The starting design was a nanobody modelled against an ester cyclase from Rhodococcus. Its CDR1 and CDR2 loops sat along a target helix, while CDR3 reached between a strand and a loop.

Target: MTTAKKLTDEERIAIQRQVVKTHIDGESNQDYDTVKATFVADDRIYFDSSPGGIHFDGPAGINEWYIILDSVLPDLHIDVTHQYDTVGASVVEMTASGTHSADFAGVPASGRHITWEAIVVFVFDEEEPDKLITERAYWDNDALIKRMKGEEAPPLMGLLTNPRR

Starting design: QVQLVETGGGLVQAGGSLRLSCAASGNVDGIIYMGWYRQAPGKQRELVAAISRRGRTFYADSVQGRFTISRDNAKNAVYLQMNSLTPEDTAVYFCNAAMLRDTGYLEFERYWGQGTQVTVSS

All structures and binding outcomes here were computed predictions, not measurements. Numbering runs sequentially along each chain, without an antibody scheme.

Binder R54 and R56 formed salt bridges with target D70, while binder Y33, Y37 and R110 made polar contacts with target E64. Binder L106 lay against a hydrophobic patch including target I54, F56, W65 and F104. Each variant was compared with the parent sequence, the best design up to then.

The first variant, I32T, Y33L and R56V, was predicted to associate far less readily. It could not be placed reliably on the target. Removing tyrosine's hydrogen bond to target E64 and arginine's salt bridge to target D70 may have loosened both acidic anchors.

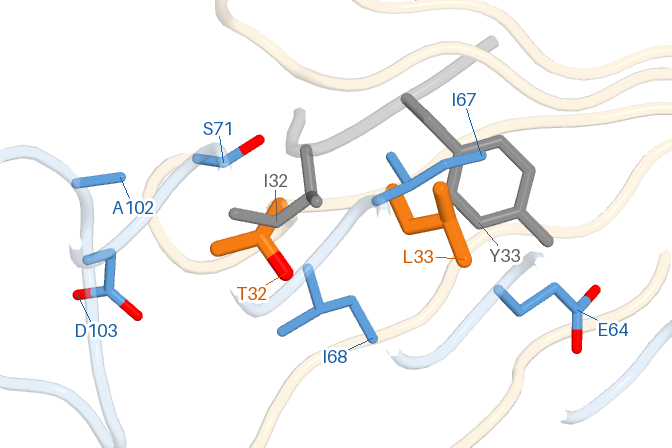
Y33L and I32T near target E64, I67 and S71, with old side chains gray, new ones orange and target residues blue. The close-ups each come from a single predicted structure, whose polar contacts are dashed; the text follows the consensus of the predictions, so the two can differ.

S52N, L100S, T103S and L106F left the nanobody a stronger predicted binder and were carried forward. The longer N52 hydrogen-bonded to target D70, S71 and the I67 backbone. Serine at 100 bonded to the backbone of target A105 and G106, and the new phenylalanine reached target I68. Any of these could have helped.

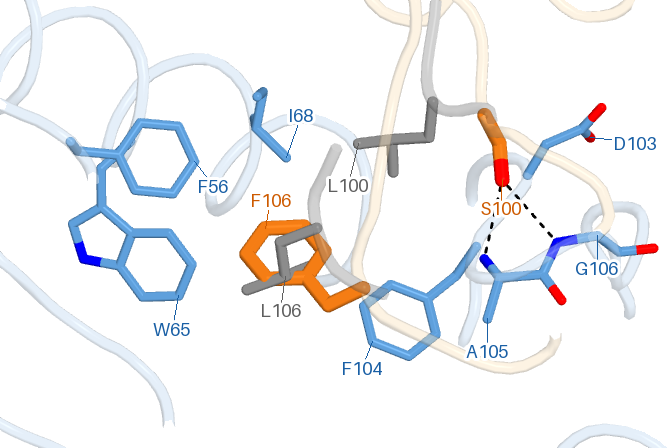
L106F and L100S near target F56, W65, I68 and F104.

G30D, N52D and R54E were predicted to reduce affinity sharply. No dependable pose emerged, but two new carboxylates at positions that had faced target D70 suggested charge repulsion.

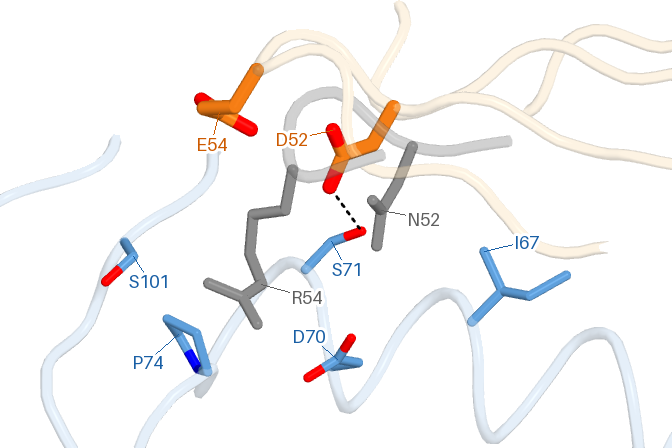
N52D and R54E near target D70, S71 and P74.

Adding I32K, F58T and Y105M was expected to make binding much weaker. The variant's placement was uncertain. Binder I32 and F58 had covered target I68 and I67 respectively, nonpolar surfaces that lysine and threonine probably suited poorly.

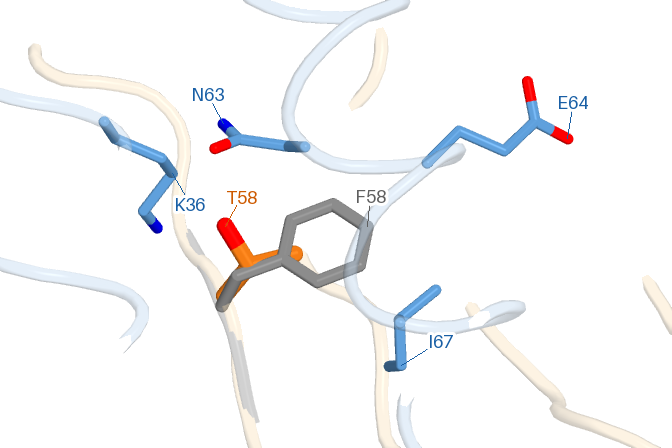
F58T laid onto the parent's pose, near target N63 and I67.

With Y33L, R54T and Y59F, predicted binding deteriorated greatly. Leucine still rested against the helix but could not hydrogen-bond to target E64, and threonine offered target D70 a hydrogen bond in place of a salt bridge. Two hydrogen bonds to target S71 also disappeared.

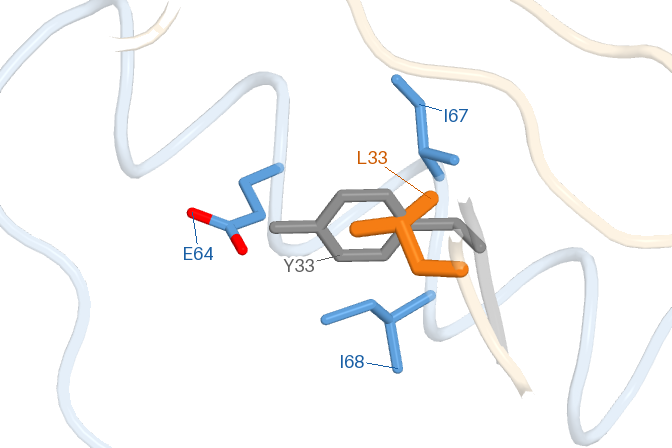
Y33L beside target E64, I67 and I68.

By the model's reckoning, the D29L, G30F and F106V variant was a weaker binder. Binder F30 gained contact with target D103 and P108, but the short valine lost target F56, W65 and I68, probably leaving the hydrophobic patch underfilled.

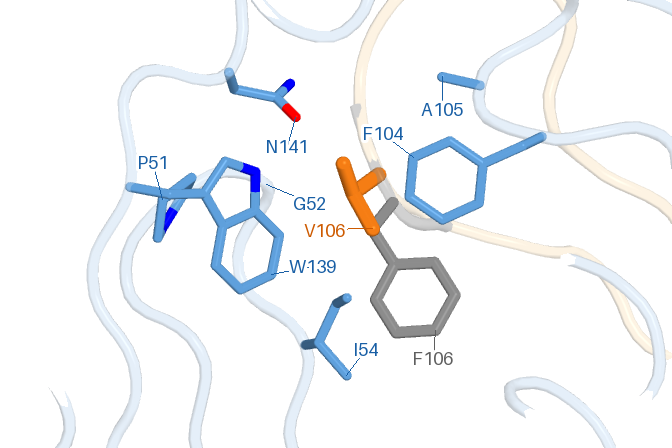
F106V near target I54 and F104.

The G30L, Y105P and F106Y variant was predicted to associate less readily. Tyrosine hydrogen-bonded to target N141 and gave up phenylalanine's hydrophobic partners, perhaps because a hydroxyl is costly to bury. CDR2 also lost some packing along the helix.

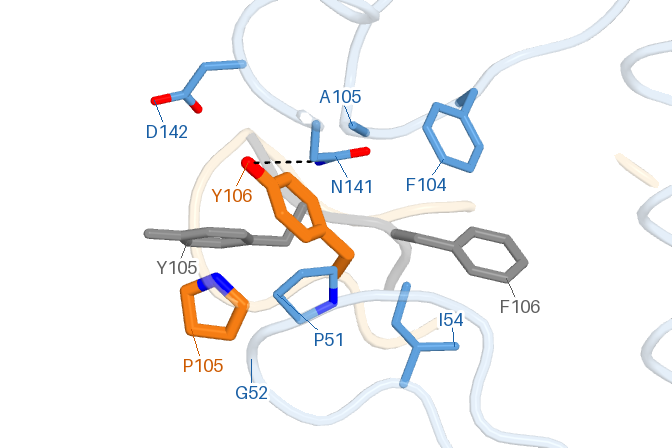
F106Y and Y105P near target I54, A105 and N141.

N52D, S100F, R101L and D102E left a far weaker binder in the prediction. The new aspartate sat close to the like-charged target D70, which lost its salt bridge with binder R54. Phenylalanine at 100 packed against the target loop but forfeited serine's hydrogen bonds there.

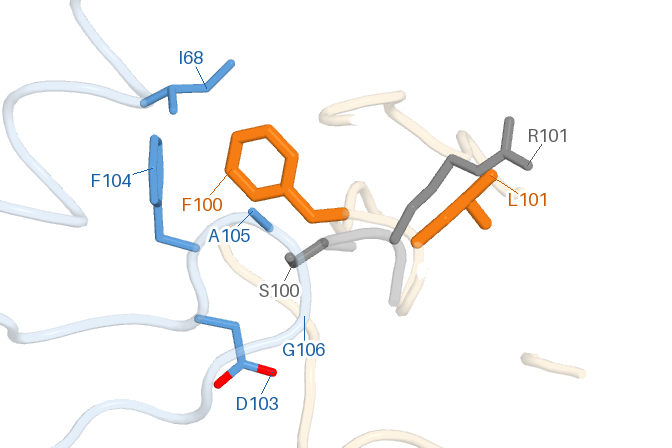
S100F and R101L near target F104, A105 and G106.

Y33R, S100V, G104K and Y105F were predicted to reduce affinity severely. Without a reliable pose, the cause remained unclear, though the replacements removed hydroxyls that had bonded to target E64 and the loop backbone, along with a flexible glycine.

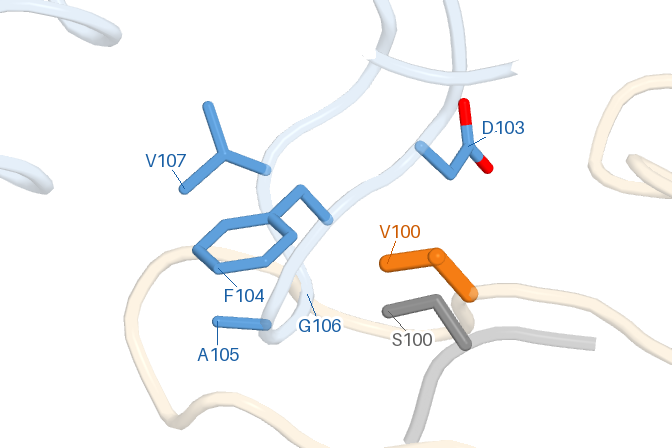
S100V laid onto the parent's pose, near target F104, A105 and G106.

Adding N52D, F106G and R110P was expected to weaken binding. Glycine made a backbone hydrogen bond with target G52 but had no side chain for the hydrophobic patch. Target E64 lost both its salt bridge with binder R110 and its hydrogen bond with binder Y33.

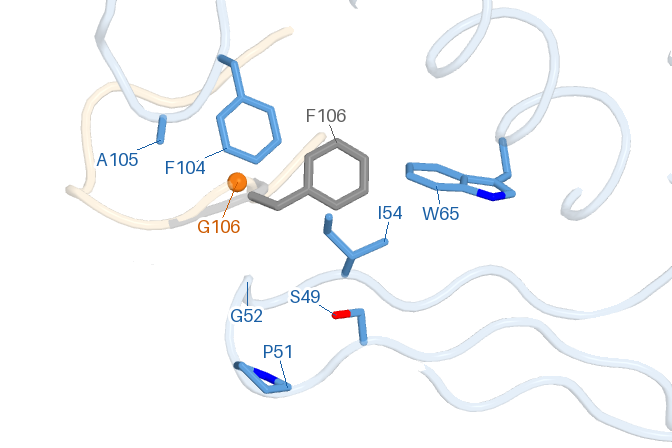
F106G near target G52, W65 and F104.

With I32L, F58I and R101A, predicted binding improved, and this became the parent sequence. Isoleucine retained the packing against target N63 and I67, while the other two positions kept their backbone hydrogen bonds to target S71 and G106. These largely unchanged contacts did not explain the gain.

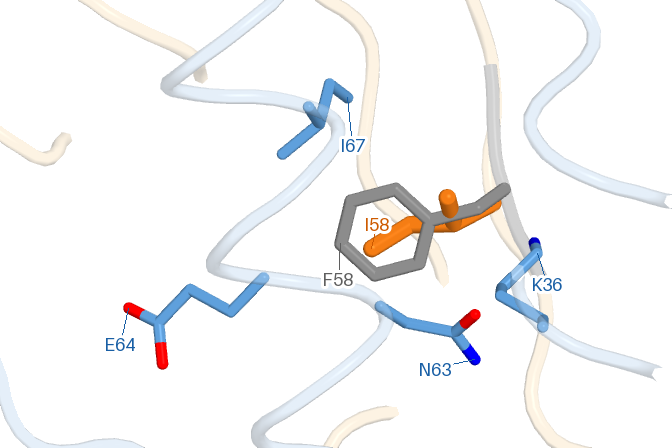
F58I beside target N63 and I67.

By the model's reckoning, A101L, Y105T and E107R gave about as good a binder as the parent sequence, which was retained. Arginine gained a hydrogen bond to the backbone of target G52, while binder position 101 lost its bond to target G106, possibly an even trade.

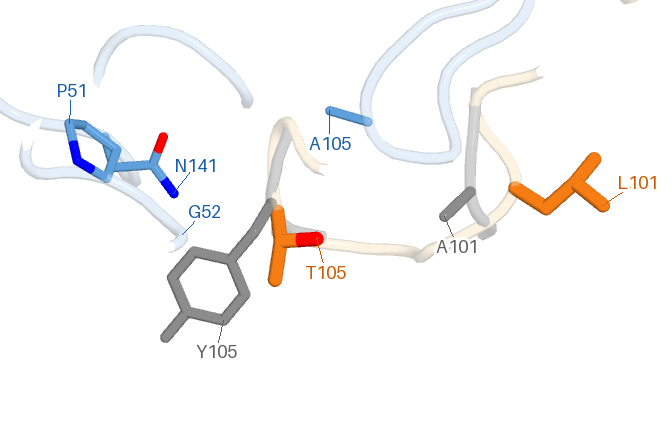
Y105T and A101L near target G52 and A105.

The G30N, L32F, I51T and F106L variant was predicted to associate less readily. Both CDR1 replacements added contacts, including a hydrogen bond to target D103. However, leucine at 106 lost target W65 and I68 while gaining W139, an exchange that may have outweighed those additions.

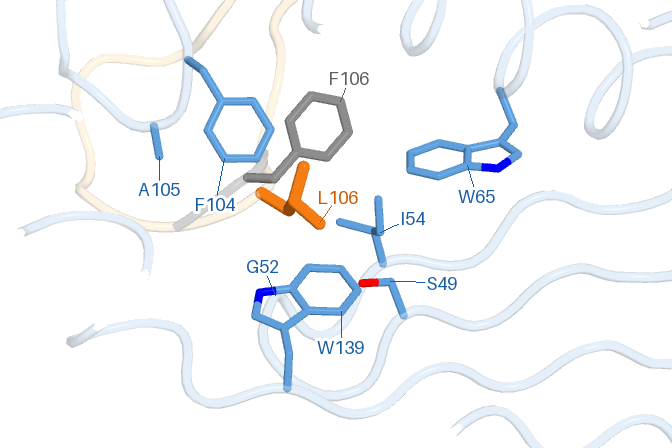
F106L near target I54, W65, F104 and W139.

Y33N, A50R and R110N left the nanobody a much weaker predicted binder. No trustworthy pose was found. Two partners of target E64 had been replaced, and a bulky arginine may have crowded target I67, which alanine had only grazed.

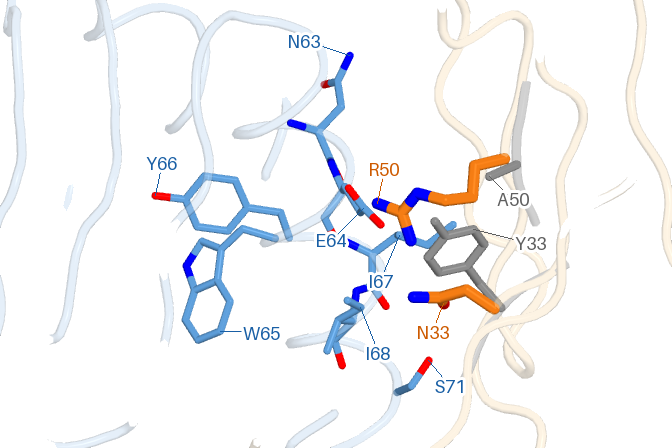
Y33N and A50R laid onto the parent's pose, near target E64 and I67.

Y33F, Y105R and F108L were predicted to enhance affinity and were kept. Phenylalanine preserved the helix packing without tyrosine's hydrogen bond, and binder Y37 now bonded to target E64. Arginine turned a glancing contact into hydrogen bonds with the backbone of target S50 and P51, a plausible contributor, while leucine still covered target F56 and I68.

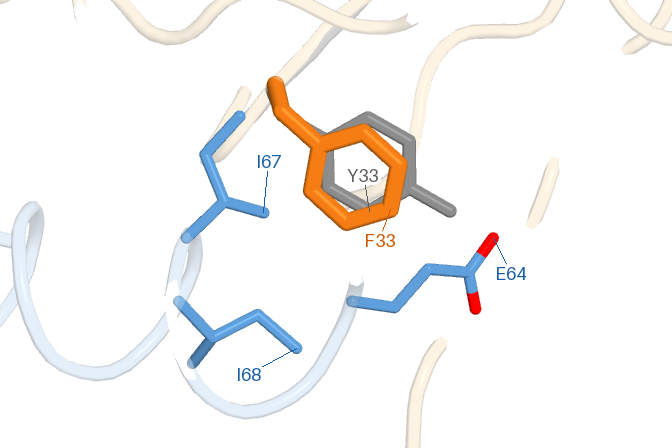
Y33F beside target E64, I67 and I68.

Adding I58S, S100H and F106E was expected to make binding weaker. Serine and histidine both found hydrogen bonds, but glutamate lost target F56 and I68 and brought a charge against target I54 and F104, probably at a cost in desolvation.

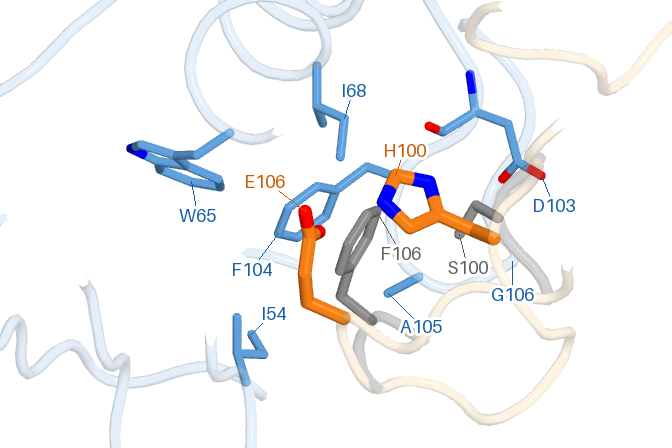
F106E and S100H near target I54, I68, D103 and F104.

The best design overall carried I32L, Y33F, S52N, F58I, L100S, R101A, T103S, Y105R, L106F and F108L. It had a confidently modelled interface and was predicted to bind far better than the start.

Final design: QVQLVETGGGLVQAGGSLRLSCAASGNVDGILFMGWYRQAPGKQRELVAAINRRGRTIYADSVQGRFTISRDNAKNAVYLQMNSLTPEDTAVYFCNAAMSADSGRFELERYWGQGTQVTVSS

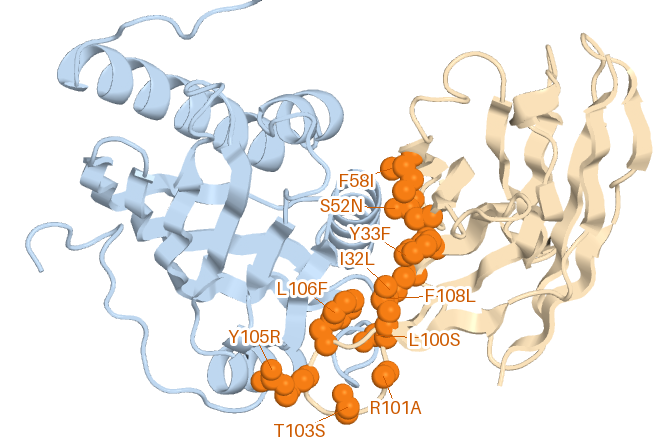
The final complex, with the target pale blue, the binder pale orange and side chains differing from the start as orange spheres.

Because replacements always came in groups, the preferences at single positions remain inferences. Around target D70 and S71, the predictions favored hydrogen-bond donors and positive charge: binder N52, R54 and R56. Target E64 was served by binder Y37 and R110. Over target I67 and I68, they favored an aromatic ring at binder position 33, with no need for its hydroxyl, and nonpolar side chains at 32, 58 and 108. In CDR3, they favored phenylalanine at 106 for the hydrophobic patch, with a small polar serine at 100 and an arginine at 105 to reach the target backbone.

The predictions argued against acidic residues facing target D70, removing the salt-bridging arginines, losing the ring at binder position 33, enlarging the serine at 100, and putting anything smaller or more polar than phenylalanine at 106.